Edits to a minibinder against a fibrillarin-like methyltransferase

Target, the fibrillarin-like rRNA/tRNA 2'-O-methyltransferase of Candidatus Woesearchaeota: MGAEKVDNPLLIVEKKATFTKALVKGPVYGEKTFTRKDGQWREWVPKRSKLCAAIRKGMRQFPFDNDSTVLYLGAASGTTVSHVSDLCPEGMIFAVEFSPDTGRQLMLLAKKRGNIAPIIADANQPITYAPRVWPAEILYQDVAQRNQVDILKRNAQMLLKQGGTAFLCCKARSIDVARNPADIFAQVRGELKGMFQILEELDLRPFTMDHRFYVMRKL

Starting binder, 93 residues: MKFYRVGKGEGELLLAESEDESLEEIKERIKRELEKRGFEYKIDEFRAFTSIDVKLDNKELIFFLYKKDGKNKVLAEPDDEDPEVKELLDALD

Predicted complex (target, then binder):
Amino acid sequence: MGAEKVDNPLLIVEKKATFTKALVKGPVYGEKTFTRKDGQWREWVPKRSKLCAAIRKGMRQFPFDNDSTVLYLGAASGTTVSHVSDLCPEGMIFAVEFSPDTGRQLMLLAKKRGNIAPIIADANQPITYAPRVWPAEILYQDVAQRNQVDILKRNAQMLLKQGGTAFLCCKARSIDVARNPADIFAQVRGELKGMFQILEELDLRPFTMDHRFYVMRKL
Amino acid sequence: MKFYRVGKGEGELLLAESEDESLEEIKERIKRELEKRGFEYKIDEFRAFTSIDVKLDNKELIFFLYKKDGKNKVLAEPDDEDPEVKELLDALD
């Protein structure tokens, strides 16, 4: 019941704000920055990042280490990816985005941040990028598609290490526009069973509505 | 280096491996063959791989150069059914 604080030297969690230590100086998406003796810190905005929202909601699992390999599906322009980059300065984030337009911004971010490897590809078909992706300790998925659990399973099967951590940002309306969200989330839990052990299930209100944030271990 | 298919159906990729050439040597050889043929290309360098984006008449061809399992590897997208792509890949063989 009591909240267990995430303790990481690259992360600051305060009552009203969350920050990561900047790997690269300067903001990425207009966020606030401040400088300490140990370097620059970037505000991590929960309304702009479901991972930050989950941390603000008391997420206990924090698998990100200095040298983590992360497969990130649905990277968009790289807002959350930039904070994951801060958390894994000696690691590698393989950031998959389908859209060439938003992928362009991701490419620009990756040119400045050597621990981001951008992949413009369809996450439905991990075979197309699997040869150039390292076995991952962490799989993070924020993909607004009806078959998102299948996408997660395909990528985890191919690229997530046994015992690795998977994150799923699940928007109920992406799966079914009419069904009761509770029934949708029950179905999602059932579909995750077998491949994953669910460690946490978080409601991201008030930062974002109709979402469940799943933290899982690959069995 | 010799390209072979991996995968099945629409997910097929063309992959080559080299033990004799460094990734830099492979990159320079690809650049020379592209320049001989007058193709425009862009190179992006990332820590995990290098991409060479080639603009062909009707499509884009992308090479990815990377090291995996101690071997230098080249991945080509899309497949080699296009005559321009096939001719280029044969020249790299």

The site on the target joined strand residues Met92, Phe94 and Ala117 to Ile119 with a stretch from Ile127 to Val133, and a helix bearing Met107 and Lys111 lay alongside. The binder met it mainly with its own strands. All structures and outcomes here were computed, and remain predictions untested by experiment.

1. The Val6Ile form of the binder was predicted to grip the target more tightly. Valine, on the first strand, had made no lasting contact, whereas isoleucine grazed target Pro131, and binder Leu75 now met that proline too. The extra carbon may have improved the nonpolar cover around its ring. This became the running best.

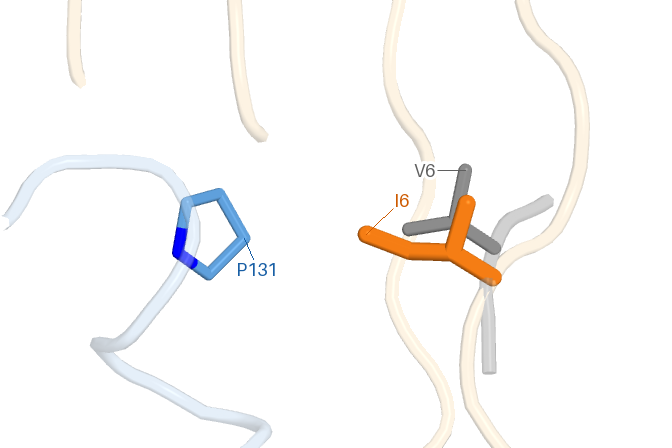
Val6Ile beside target Pro131, with the old side chain gray, the new one orange and target residues blue. The close-ups each come from a single predicted structure, whose polar contacts are dashed; the text counts only contacts that most of the models share.

2. The thing to know about Phe49Leu was that it greatly weakened the modelled interaction. The fourth-strand phenylalanine had rested against target Ala117, Ile119 and Arg132; with leucine, the binder could not be placed reliably. Leucine is also hydrophobic, so the broad aromatic face was probably what mattered.

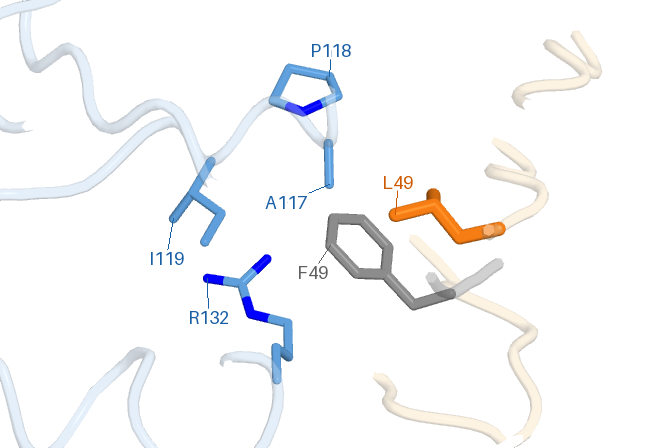
Phe49Leu with target Ala117, Pro118, Ile119 and Arg132.

3. Should Asp44Ser/Glu77Asp be made, the prediction ran, recognition of the target would deteriorate sharply. Binder Asp44 had formed a salt bridge with target Lys111, while Glu77 only brushed target Thr128. No dependable complex emerged. Removing the charge at 44 was a plausible cause, but neither edit was tried alone.

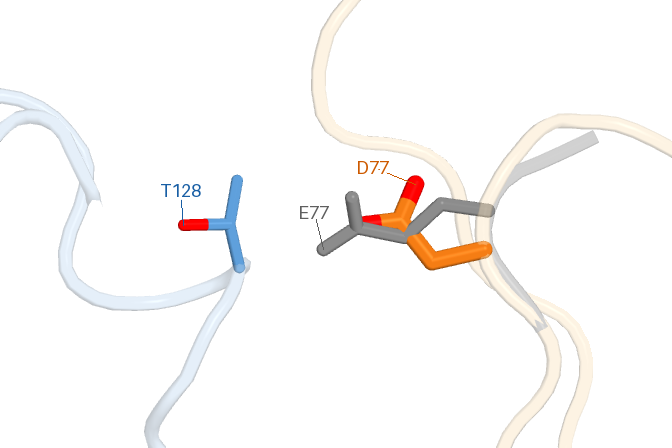
Glu77Asp near target Thr128.

4. The Leu75Ile form was expected to hold the target less tightly. Leucine, on the sixth strand, had lain against target Pro131; isoleucine met target Arg104 instead, and binder Phe49 lost target Ile119 and Arg132. Branching closer to the backbone apparently unsettled the binder's seating.

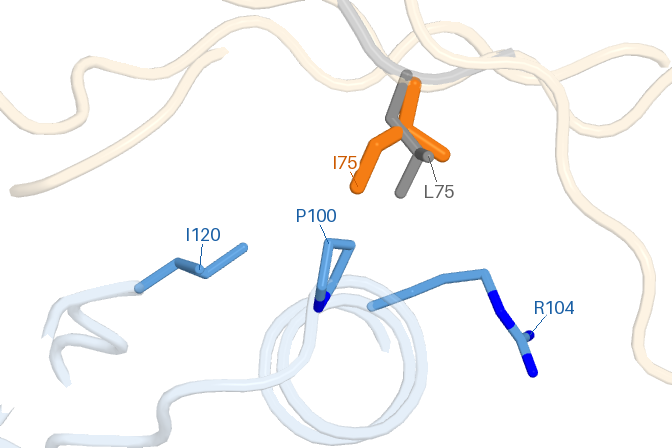
Leu75Ile with target Pro100, Arg104 and Ile120, the old binder overlaid on the new pose.

5. Gly7Phe strengthened the computed interaction. Glycine, on the first strand, had scarcely reached target Ile127, but the new ring settled against it, presumably burying hydrophobic surface that had been left open. The edit joined Ile6 in the running best.

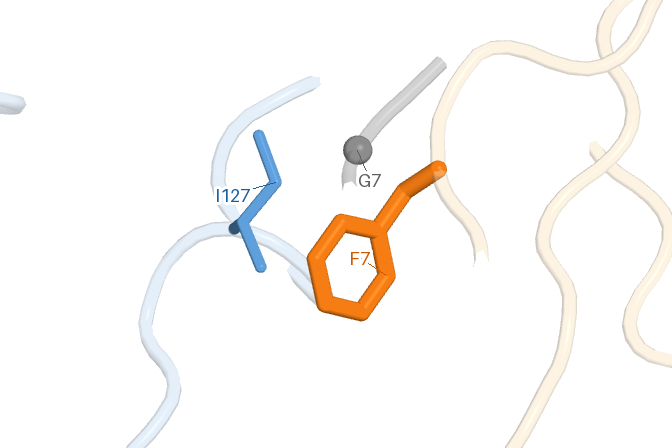
Gly7Phe beside target Ile127.

6. With Asp44Glu/Phe49Tyr, predicted recognition deteriorated. Glutamate kept the salt bridge to target Lys111. Tyrosine gained a hydrogen bond to the backbone of target Pro118 but gave up phenylalanine's close fit against residues 117 to 119 and Arg132. That looked a poor exchange, although the longer acid may have contributed.

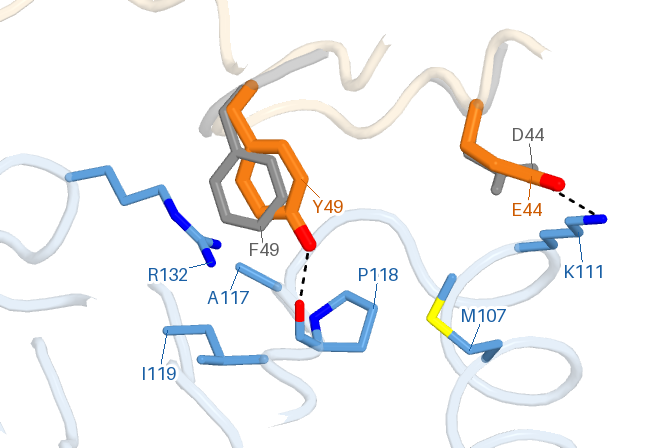
Asp44Glu/Phe49Tyr with target Met107, Lys111, Ala117 to Ile119 and Arg132.

7. The Ala48Leu form was modelled as gripping less tightly. This loop residue kept its contacts with target Met92 and Phe94 and now reached target Trp134. Other contacts appeared too, but neighbouring binder Phe49 lost target Ile119 and Arg132, suggesting that the added bulk displaced a more valuable side chain.

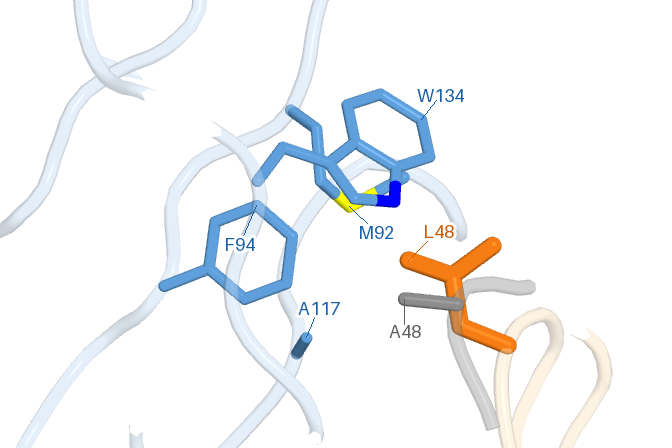
Ala48Leu among target Met92, Phe94, Ala117 and Trp134.

8. Phe64Asn left the predicted interaction about as it was. Asparagine, on the fifth strand, stayed against target Arg132 and added a hydrogen bond to it, while binder Lys68 lost its bonds to the backbone of target Ala130 and Val133. Gains and losses may have cancelled. The running best kept phenylalanine.

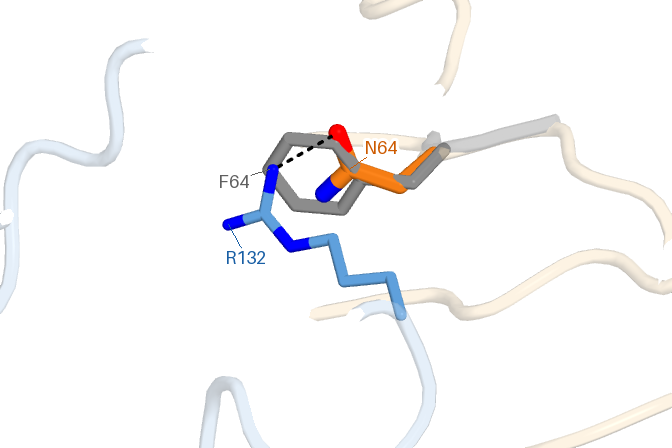
Phe64Asn beside target Arg132.

9. Under Leu13Phe/Arg47Asn, recognition was expected to deteriorate greatly. Phenylalanine, on the second strand, still touched target Thr128. Asparagine, in the loop, preserved arginine's hydrogen bond to the backbone of target Gly114 but lost target Met92. Either the shorter reach at 47 or the extra bulk at 13 could have been responsible.

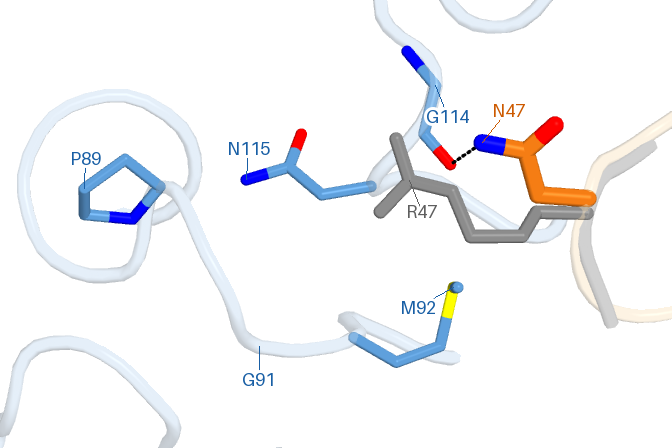
Arg47Asn with target Pro89, Gly91, Met92, Gly114 and Asn115.

10. The Arg47Ser/Phe64Glu form had a far looser predicted grip, and no trustworthy arrangement was found. Serine lacked the long chain that had spanned target Met92 and Gly114. Glutamate might have paired with target Arg132, but it replaced the ring lying there. The two effects could not be separated.

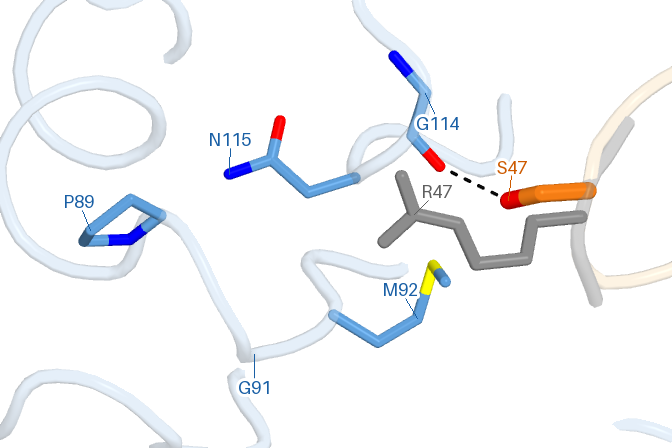
Arg47Ser with target Pro89, Gly91, Met92, Gly114 and Asn115.

11. The thing to know about Leu13Ser was that it severely weakened the computed interaction. Leucine had leaned on target Thr128; serine made no persistent contact, and binder Phe49 lost target Ala117. Since this edit stood alone, position 13 seemed to need more nonpolar bulk than serine offered.

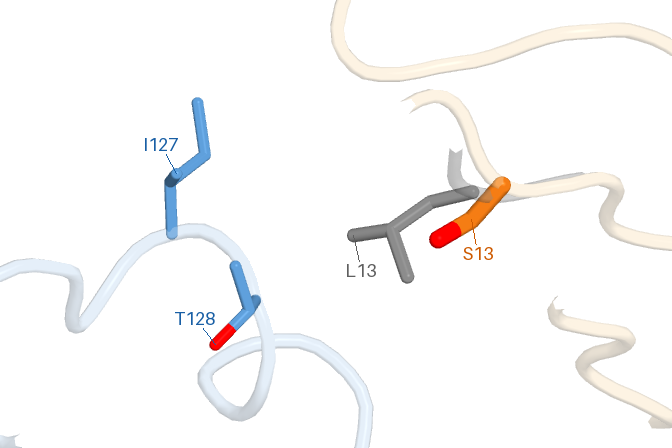
Leu13Ser near target Ile127 and Thr128.

12. Should Tyr66Ile/Leu75Phe be made, recognition was forecast to fall steeply. Binder Tyr66, on the fifth strand, had covered target Pro131 and Arg132, with Leu75 also against the proline. The variant found no convincing placement. Removing one ring and adding another nearby may have spoiled the fit around that proline.

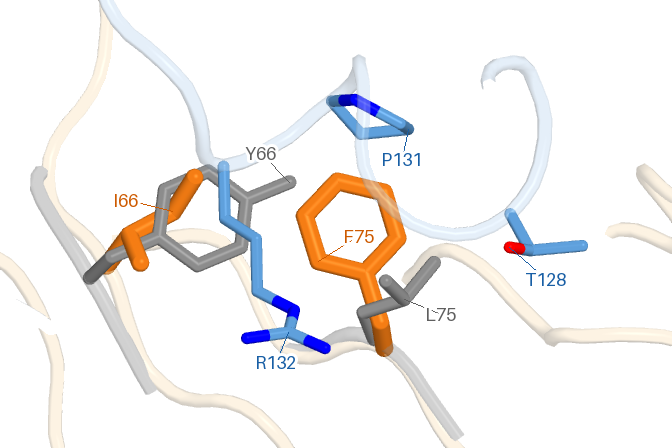
Tyr66Ile/Leu75Phe with target Thr128, Pro131 and Arg132, overlaid on the earlier design's pose.

13. The Asp44His/Phe49Leu form was predicted to grip far less tightly, and its position on the target was uncertain. Histidine removed the negative charge facing target Lys111, and leucine removed the ring over target Ala117 to Ile119. Phe49Leu had been very damaging alone, so little could be concluded about histidine.

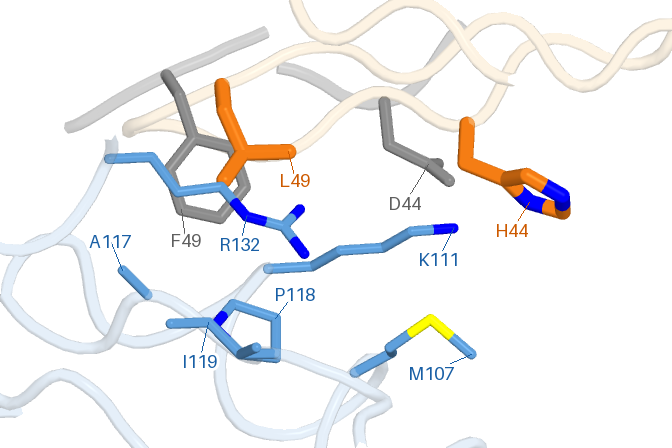
Asp44His/Phe49Leu with target Met107, Lys111, Ala117 to Ile119 and Arg132.

14. Phe7Tyr/Phe49Trp strengthened the modelled interaction. Tyrosine kept target Ile127 and added Thr128. Tryptophan retained all of phenylalanine's partners and extended to target Phe94, which binder Ala48 relinquished. The larger ring plausibly covered this mostly hydrophobic patch more fully, though credit could not be divided. Both edits entered the running best.

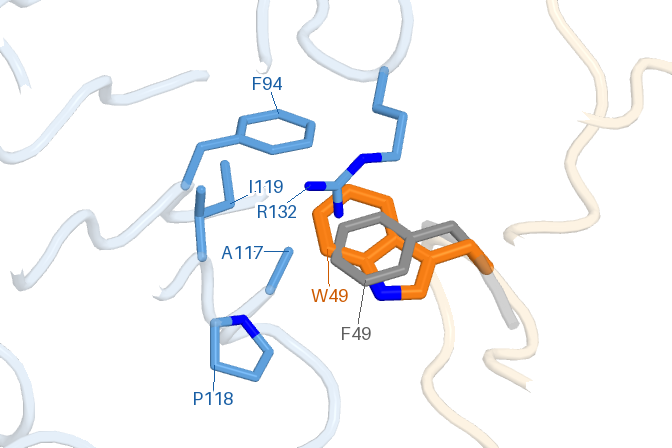
Phe49Trp among target Phe94, Ala117, Pro118, Ile119 and Arg132.

15. With Leu13His/Arg47Val, predicted recognition deteriorated badly, leaving no reliable pose. Histidine put a polar ring where leucine had met target Thr128. Valine's side chain could not reproduce arginine's reach or hydrogen bonding, at a position that had engaged the backbone of target Gly91 and Gly114. Either change might have sufficed.

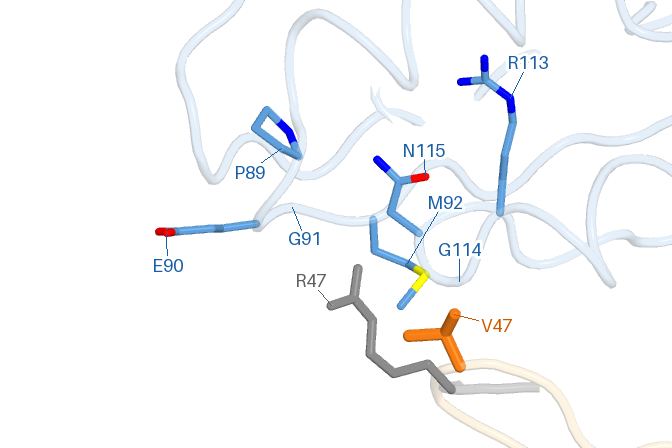
Arg47Val with target Pro89 to Met92 and Arg113 to Asn115, overlaid on the earlier design's pose.

16. The Leu13Val/Tyr66Phe form was expected to grip more tightly. Valine maintained contact with target Thr128, and phenylalanine stayed over target Pro131 and Arg132 despite losing tyrosine's hydrogen bond to the proline backbone. Binder Tyr7, Leu15 and Ala48 gained target Gln125, Pro131 and Phe94, respectively. Slightly smaller side chains perhaps allowed closer seating. Both edits were kept.

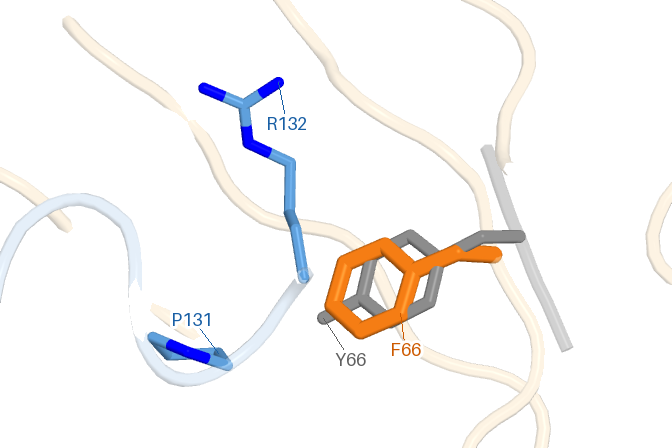
Tyr66Phe against target Pro131 and Arg132.

The best design overall carried Val6Ile/Gly7Tyr/Leu13Val/Phe49Trp/Tyr66Phe, and was predicted to bind far better than the start, with a confidently modelled interface.

Final binder: MKFYRIYKGEGEVLLAESEDESLEEIKERIKRELEKRGFEYKIDEFRAWTSIDVKLDNKELIFFLFKKDGKNKVLAEPDDEDPEVKELLDALD

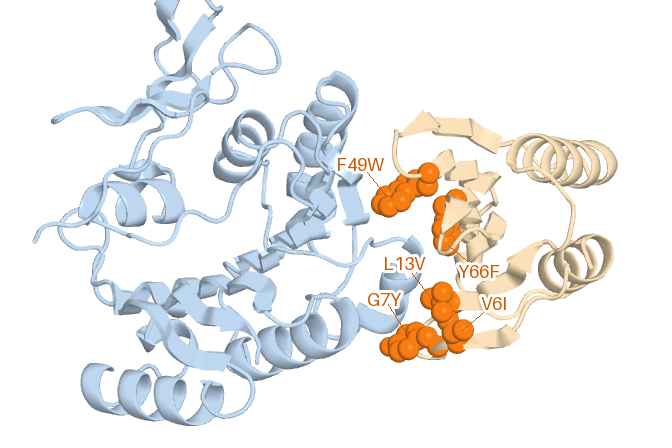
The final complex, with the target pale blue, the binder pale orange and side chains that differ from the start as orange spheres.

The predictions favored a broad aromatic at binder position 49, tryptophan in the best design, over target Phe94, Ala117 to Ile119 and Arg132, with small Ala48 beside it. They also favored an aromatic at 7 against target Ile127, leucine or valine at 13 against target Thr128, and nonpolar cover for target Pro131 from Ile6, Leu15, Phe66 and Leu75. Position 64 tolerated asparagine. Binder Arg47 and Asp44 seemed worth keeping for the target's backbone and Lys111, though neither was changed alone. The clearest things to avoid were leucine at 49 or 48, serine at 13 and isoleucine at 75. New hydrogen bonds did not by themselves improve predicted binding; the favored designs extended close nonpolar contact while keeping the ring at 49 seated.